Our starting design is a 79-residue minibinder, modelled against a CoA-binding domain-containing protein from Desulfobotulus, possibly a single domain of it.

Target: MGKGRILKSDGDIQLALKNAKTIAVLGMSPKEERDSNRVGKYMMAAGYDLIPVNPAKGEILGLAVQEKIEDLEPGSVDILDVFRKSEDVAGHVDGAIALKPKLVWMQLGVENMEAAERLMEAGIDVIMDKCIKVEHARLVV

Starting design: EEYRSGYDERRKEVLKILKERLRKGDKEAIRILKRVAKERGVSISDKDIDAFLDNEEYENILGDVAAEYYQEYLREEEQ

Co-folded model of the target and the binder:
């Protein structure tokens, strides 16, 4: 398995978005005023199957919340969409590697090069500090 | 809620800068604002910008404009 890459080109990002079906949203909030909820609502309306991941139990946007990414079936997620503090990303890297998403997308304001390097070494592509909603609207719609 | 995201913090920072740029007549910021607002059925003239920025009804529009403006213009200025 070759190393993953930080996706930089519009073509690479567009292809990743067009090929994805399932997005796990790590750090998704049930509160409508939070960016993770607003962005998740957009992606669900765009046709993606979302899996909210949050330590709390319940539902977000009518979807059952999963407690942690380690509970997800390996290979079942195309994009792991990360709404965490940059310093908290490292604690999720082992779980992300076990999950084997094609892409870990660190949202706008989320950037951790050490985590990205570990993910790429495991064959996982990475995007950092970009809003997935903005990129989808720009490149796919 | 148990998690807070870097997105929430970055949005606050960028929104402050965006509002300052809009009030000063930054052409690219205004272009993005008008396009995003129009997509949501909101028409904005240049003279209405200050009132628009102070109206909490439009916070989600401003959040989207801020994210796009940051990615296109502000991120490169940090280099």
């Amino acid at each position: 398995m070759g190393k993953g890459r930080i996706l930089k080109s519009d073509g690479d990002i567009q292809l990743a978005l067009k090929n994805a079906k399932t997005i796990a949203v790590l750090g998704m909030s049930p509160k409508e005023e939070r960016d993770s909820n607003r962005v998740g609502k957009y992606m669900m309306a765009a046709g993606y199957d979302l899996i909210p991941v949050n330590p709390a139990k319940g539902e977000i946007l009518g979807l059952a919340v999963q407690e942690k990414i380690e509970d997800l079936e390996p290979g079942s997620v195309d994009i792991l969409d990360v709404f965490r503090k940059s310093e908290d990303v490292a604690g999720h890297v082992d779980g992300a590697i076990a999950l084997k998403p094609k892409l870990v997308w660190m949202q706008l304001g989320v950037e951790n090069m050490e985590a990205a390097e570990r993910l790429m070494e495991a064959g996982i592509d990475v995007i950092m500090d970009k809003c997935i909603k903005v990129e989808h609207a720009r490149l796919v719609v | 809620e148990e998690y807070r995201s870097g997105y929430d913090e970055r949005r606050k920072e960028v929104l402050k800068i965006l509002k300052e740029r809009l009030r000063k007549g930054d052409k690219e910021a205004i272009r993005i604002l008008k396009r995003v607002a129009k997509e949501r059925g909101v028409s904005i003239s240049d003279k209405d910008i200050d009132a628009f920025l102070d109206n909490e009804e439009y916070e989600n529009i401003l959040g989207d404009v801020a994210a796009e403006y940051y990615q296109e213009y502000l991120r490169e200025e940090e280099q």

The binder's opening loop lies along target Pro55, Phe83 and Arg84. From helix 1, Tyr7 nestles against target Phe83, Leu108 and Cys131, while Arg11 pairs with target Asp35. Helix 4 runs past target Arg38, Asp129 and Lys133.

Every structure and binding effect here is a computed estimate, and only experiments could confirm it. We mutate only the binder, comparing each trial with the baseline, the best design so far.

## Trial 1

Tyr3Lys with Arg11Leu is predicted to destabilize the complex severely. The pair removes a ring resting on target Pro55 and Arg84, along with the salt bridge to target Asp35. No reliable pose emerges, and either loss could be responsible.

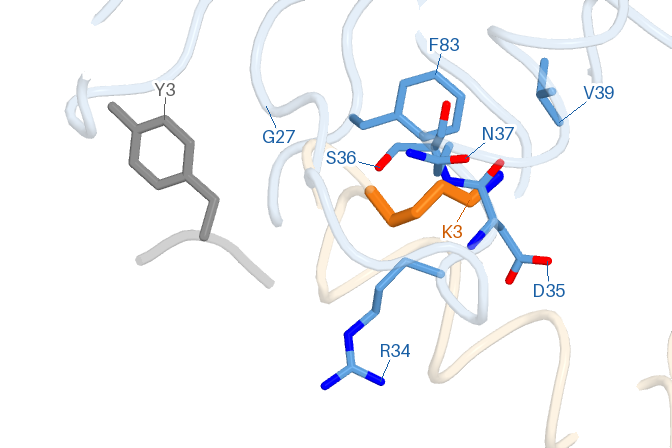
Tyr3Lys, overlaid on the earlier pose near target Gly27, Arg34 and Phe83, with the old side chain gray, the new orange and target residues blue. In every panel, a dashed line is a polar contact in that particular model; the description keeps to bonds found in a majority of the models.

## Trial 2

Tyr3His and Asp8Phe are also predicted to be strongly destabilizing. Phenylalanine removes a negative charge near target Asp35, which sounds helpful, but adds bulk, and histidine is smaller and more polar than tyrosine. Without a dependable pose, we cannot tell which matters.

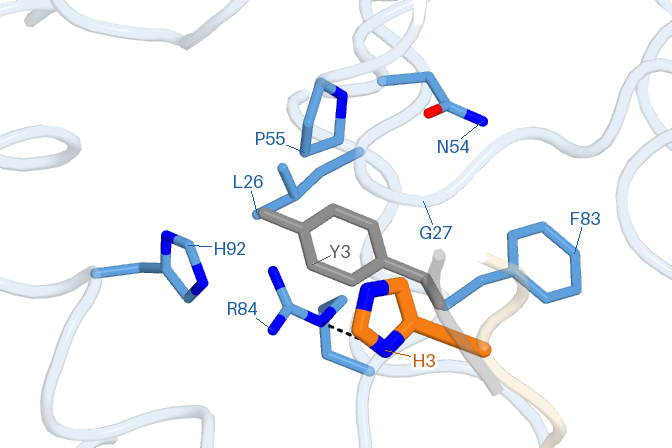
Tyr3His among target Gly27, Pro55 and Arg84.

## Trial 3

Together, Gln71Asn and Glu72Gln are predicted to stabilize the complex, and both carry forward. Gln71 hydrogen-bonded to target Glu135 and the Cys131 backbone; the shorter asparagine bonds to the target's Asp129 backbone, which binder Arg75 releases. Position 72 only grazes target Arg138, before and after. Binder Asp64 and Glu68 gain packing on target Val134 and Arg138, so helix 4 may sit better, though neither mutation can take sole credit.

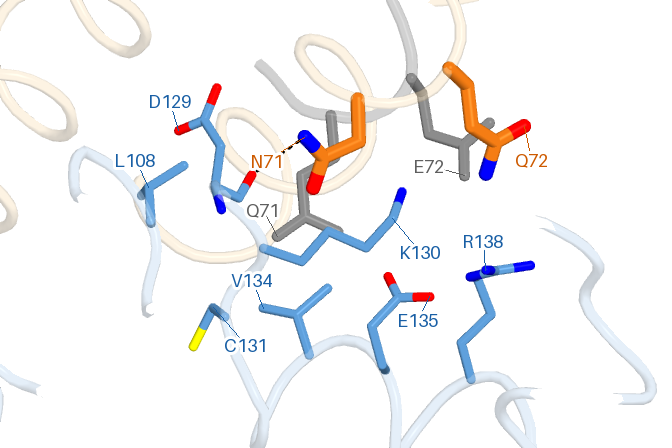
Gln71Asn and Glu72Gln, with target Asp129, Cys131, Glu135 and Arg138.

## Trial 4

For Arg11Ala with Asp64Leu, the prediction is a large destabilization. In the baseline, Arg11 pairs with target Asp35, and Asp64 with target Arg38 and Lys133. Uncharged replacements cannot form those salt bridges, which may be why no convincing pose appears.

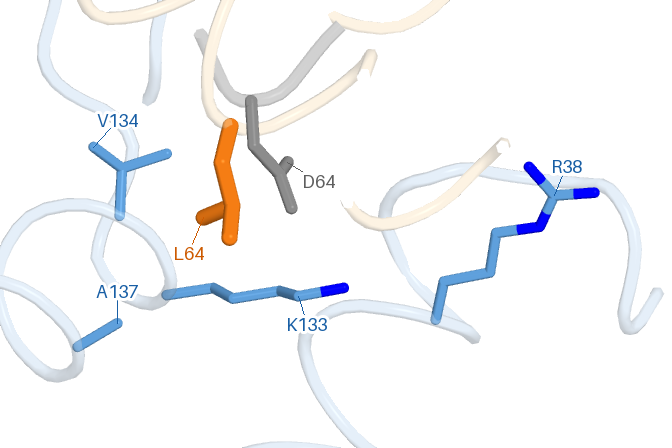
Asp64Leu beside target Arg38, Lys133 and Val134.

## Trial 5

Arg75Lys is predicted to leave stability about the same. Lysine keeps the salt bridges to target Glu111 and Asp129, suggesting that either positive side chain serves here. The baseline retains arginine.

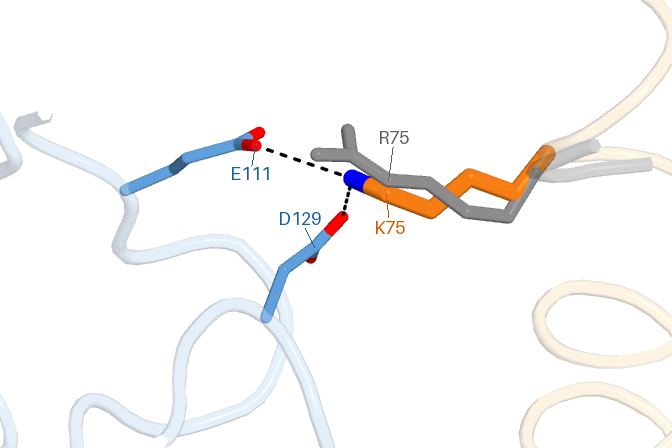
Arg75Lys with target Glu111 and Asp129.

## Trial 6

Glu1Asp makes no appreciable difference to predicted stability and is not kept. In this baseline Glu1 has no lasting hold on the target, and neither does the shorter acid.

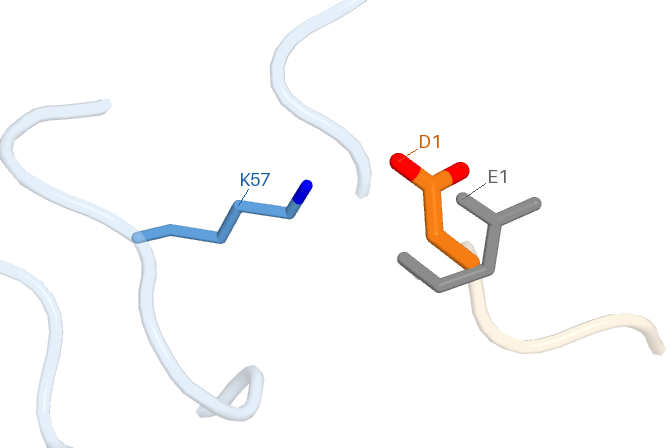
Glu1Asp near target Lys57.

## Trial 7

Combining Glu1Ala with Arg11Tyr is predicted to destabilize the complex greatly, and leaves the pose uncertain. Since Glu1 has no steady partner, suspicion falls on losing Arg11's salt bridge to target Asp35, though that mutation is never tested alone.

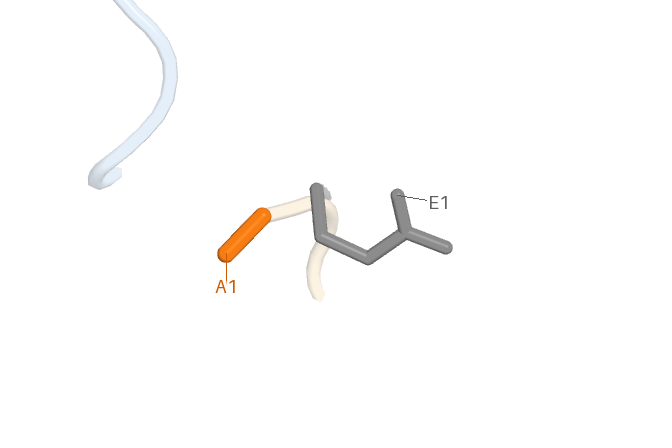
Glu1Ala, with no target residue near enough to draw.

## Trial 8

Arg4Tyr plus Ser5Asp brings a large predicted destabilization. Tyr4 leans on target Lys85, but the backbone hydrogen bond Arg4 made there is gone. Asp5 preserves serine's packing on target Phe83 and Arg84 and adds a salt bridge to target Arg34, while binder Asp64 loses its bridge to target Arg38. Apparently a new charge pair does not guarantee a better interface.

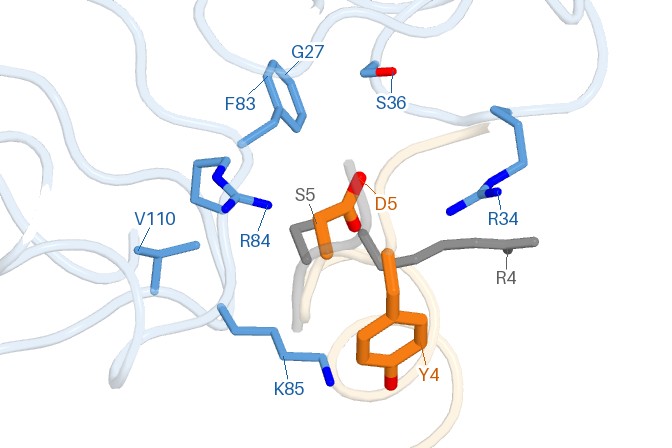
Arg4Tyr and Ser5Asp near target Arg34, Phe83, Arg84 and Lys85.

## Trial 9

Tyr7Phe and Ala67Met are predicted to destabilize the complex. Phenylalanine keeps tyrosine's packing partners, and methionine presses on target Leu108, Cys131 and Val134, where alanine made little contact. Meanwhile binder Asp64 loses its links to target Arg38 and Val134. The extra bulk may displace helix 4, or the missing hydroxyl may matter.

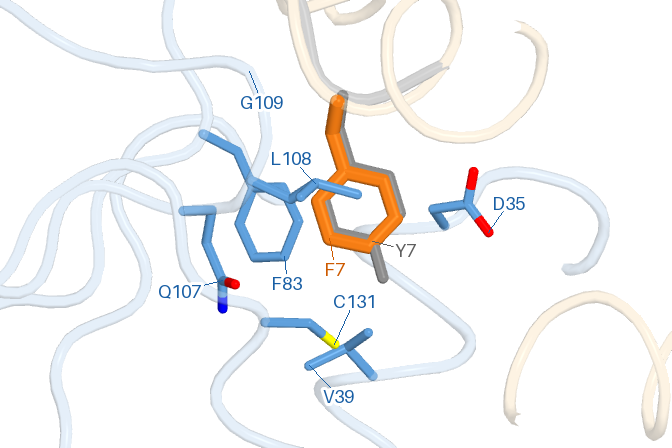
Tyr7Phe among target Asp35, Phe83, Leu108 and Cys131.

## Trial 10

With Asn60Glu and Asp64Arg, we see a severe predicted destabilization. No trustworthy pose forms, but arginine would put a positive charge where aspartate paired with target Arg38 and Lys133. Repulsion is a plausible cause, and it could mask any benefit from an acid at position 60.

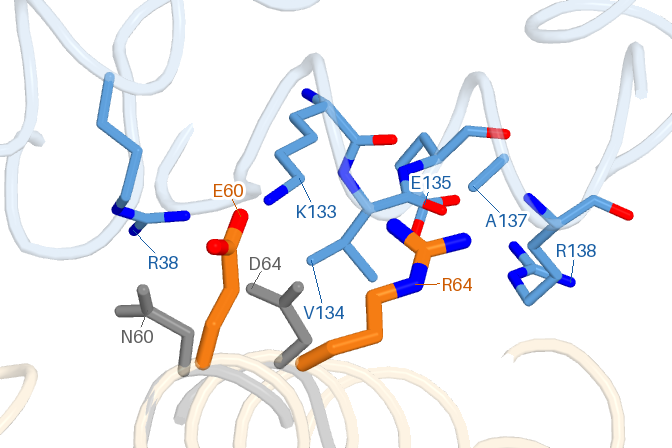
Asn60Glu and Asp64Arg, overlaid on the earlier pose near target Arg38 and Lys133.

## Trial 11

Arg10Lys with Asn60Asp is predicted to stabilize the complex, and both join the baseline. Lys10 still lies against target Leu108 and Gly109, although it gives up arginine's salt bridge to target Asp129. Asn60 only brushed target Arg38, whereas Asp60 bridges to both Arg38 and Lys133. Another acid facing that basic patch is the likelier explanation, but the mutations are not separated.

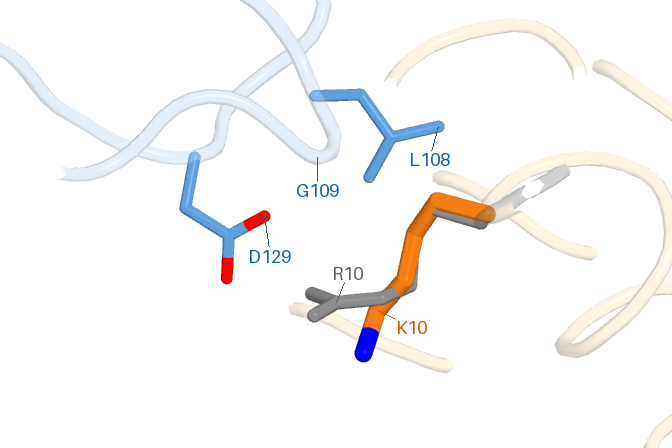
Arg10Lys beside target Leu108, Gly109 and Asp129.

## Trial 12

Gly6Trp alone is predicted to destabilize the complex sharply. Glycine sits close to the target loops carrying Arg84, Lys85 and Leu108 through Val110, touching them only lightly. With tryptophan there is no reliable pose, probably because the large ring has no room.

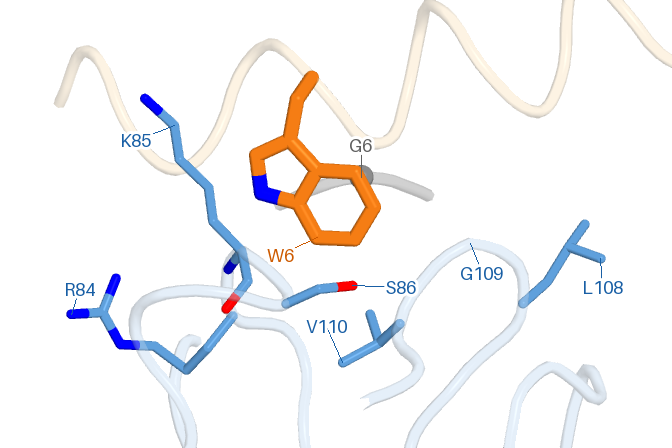
Gly6Trp, overlaid on the earlier pose between target Arg84, Lys85 and Gly109.

## Trial 13

A large destabilization is predicted for Tyr3Lys with Ala67Arg. We lose the ring on target Pro55 and introduce a long, charged side chain near the target's nonpolar Leu108 and Val134. Either could explain why the binder finds no clear pose.

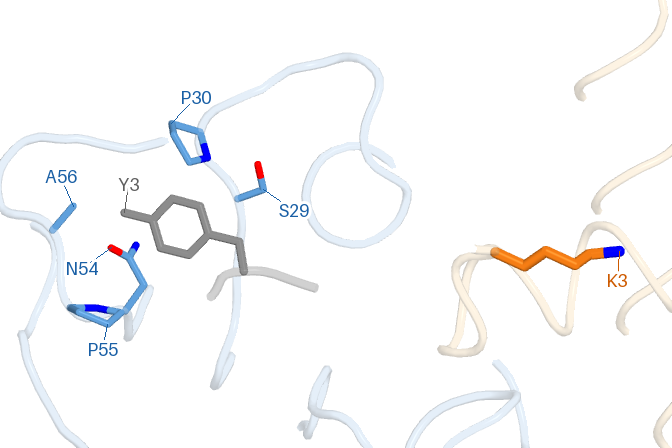
Tyr3Lys, overlaid on the earlier pose near target Ser29, Asn54 and Pro55.

## Trial 14

On the newer baseline, Glu1Asp leaves predicted stability essentially unchanged and is set aside. Glutamate just skims target Pro55 and aspartate makes no persistent contact, so little seems to be at stake.

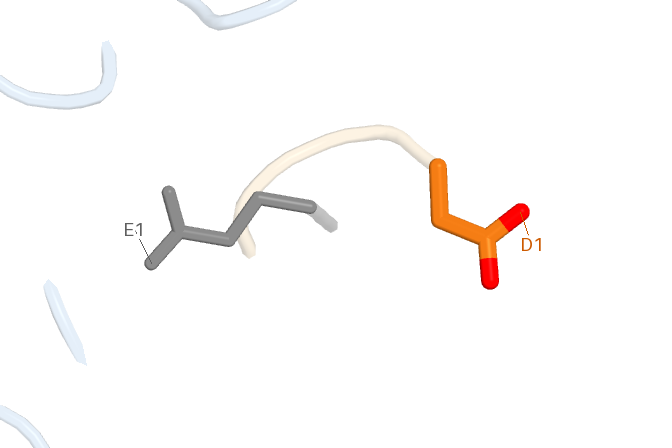
Glu1Asp, with the old binder overlaid on the new pose and no target residue close enough to draw.

## Trial 15

Lys10Met is predicted to destabilize the complex. Both side chains lie against target Leu108 and Gly109, so the contacts do not explain it. Perhaps a positive charge helps near target Asp129 even without a salt bridge.

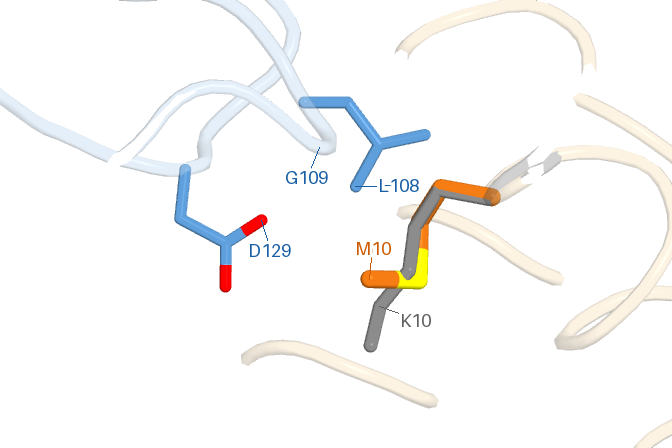
Lys10Met with target Leu108, Gly109 and Asp129.

## Trial 16

By itself, Glu39Gln is predicted to stabilize the complex, and it enters the baseline. Glu39, on helix 2, had no stable partner, while glutamine hydrogen-bonds to the backbone of target Ala137. An amide can donate a hydrogen bond where a carboxylate cannot, which likely accounts for the gain.

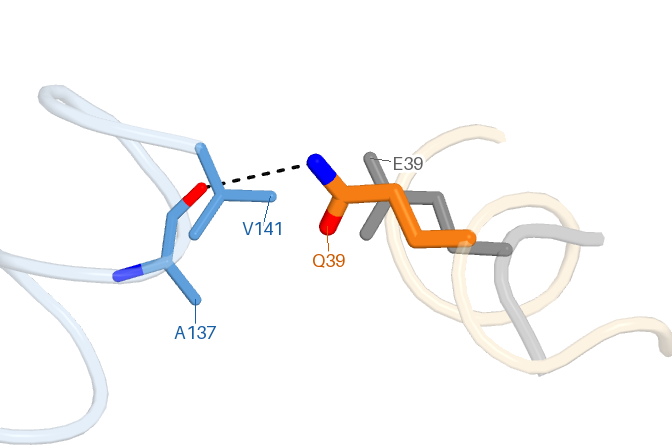
Glu39Gln near target Ala137 and Val141.

## Trial 17

Ser5Asp with Arg40Asn is predicted to be roughly neutral for stability, so the baseline stands. Position 5 still packs against target Phe83 and Arg84. Asn40 removes a positive charge near target Lys133, but binder Glu2 and Asp60 lose salt bridges to target Arg34 and Lys133, respectively, perhaps cancelling any benefit. Aspartate's being tolerated here hints that Arg4Tyr was the liability in trial 8, although the backgrounds differ.

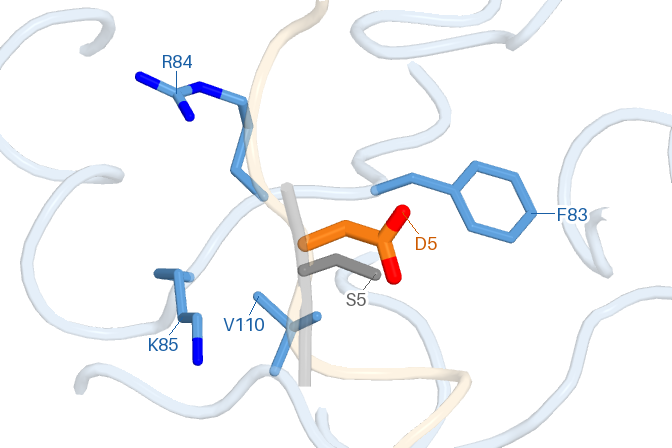
Ser5Asp beside target Phe83, Arg84 and Lys85.

## Trial 18

Glu2Lys and Lys10Glu are predicted to destabilize the complex substantially. Glu2 hydrogen-bonded to target Ser29 and paired with target Lys31 and Arg34; lysine keeps none of this. Glu10 retains the packing on target Leu108 and Gly109 but brings a negative charge near target Asp129. Both reversals plausibly contribute.

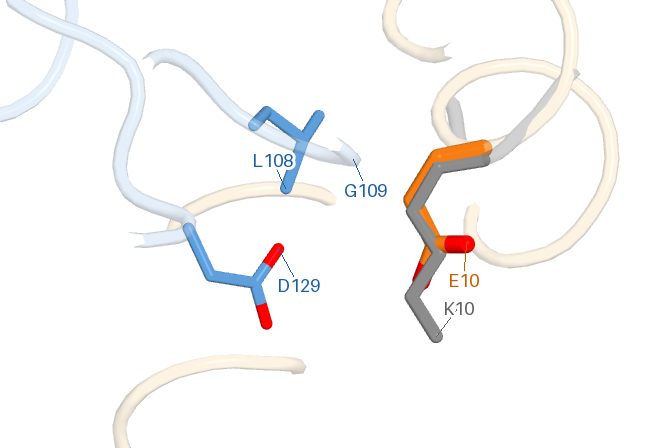
Lys10Glu near target Leu108, Gly109 and Asp129.

## What this target wants

The best design overall comes from trial 16 and carries Arg10Lys, Glu39Gln, Asn60Asp, Gln71Asn and Glu72Gln. Its modelled interface is confident, and it is predicted to form a far more stable complex than the starting design.

Final design: EEYRSGYDEKRKEVLKILKERLRKGDKEAIRILKRVAKQRGVSISDKDIDAFLDNEEYEDILGDVAAEYYNQYLREEEQ

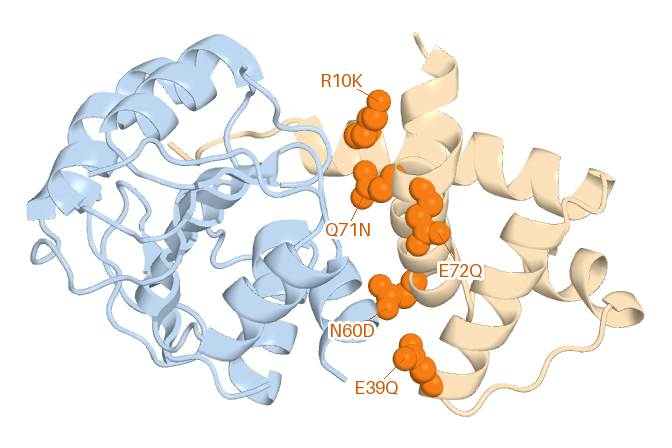
The final complex, with the target pale blue, the binder pale orange and side chains that differ from the start as orange spheres.

The predictions favor matching the target's charged patches. That means acids at binder positions 60 and 64 for target Arg38 and Lys133, and at position 2 for target Lys31 and Arg34. It also means a positive side chain at 75 for target Glu111 and Asp129, and probably at 10 as well.

They favor amides that reach the target backbone: binder Gln39 to target Ala137 and, less certainly, binder Asn71 to target Asp129. Binder Tyr3 provides packing on target Pro55 and Arg84, Tyr7 on target Phe83 and Leu108, and Tyr70, never varied, on target Leu108 and Asp129.

What they disfavor is bulk at binder position 6, probably bulk at 67, and reversing the matched charges. Tyr3, Arg4 and Arg11 also look worth keeping, with the caution that each was only replaced alongside another mutation, and that Arg11's salt bridge to target Asp35 is absent from the final model.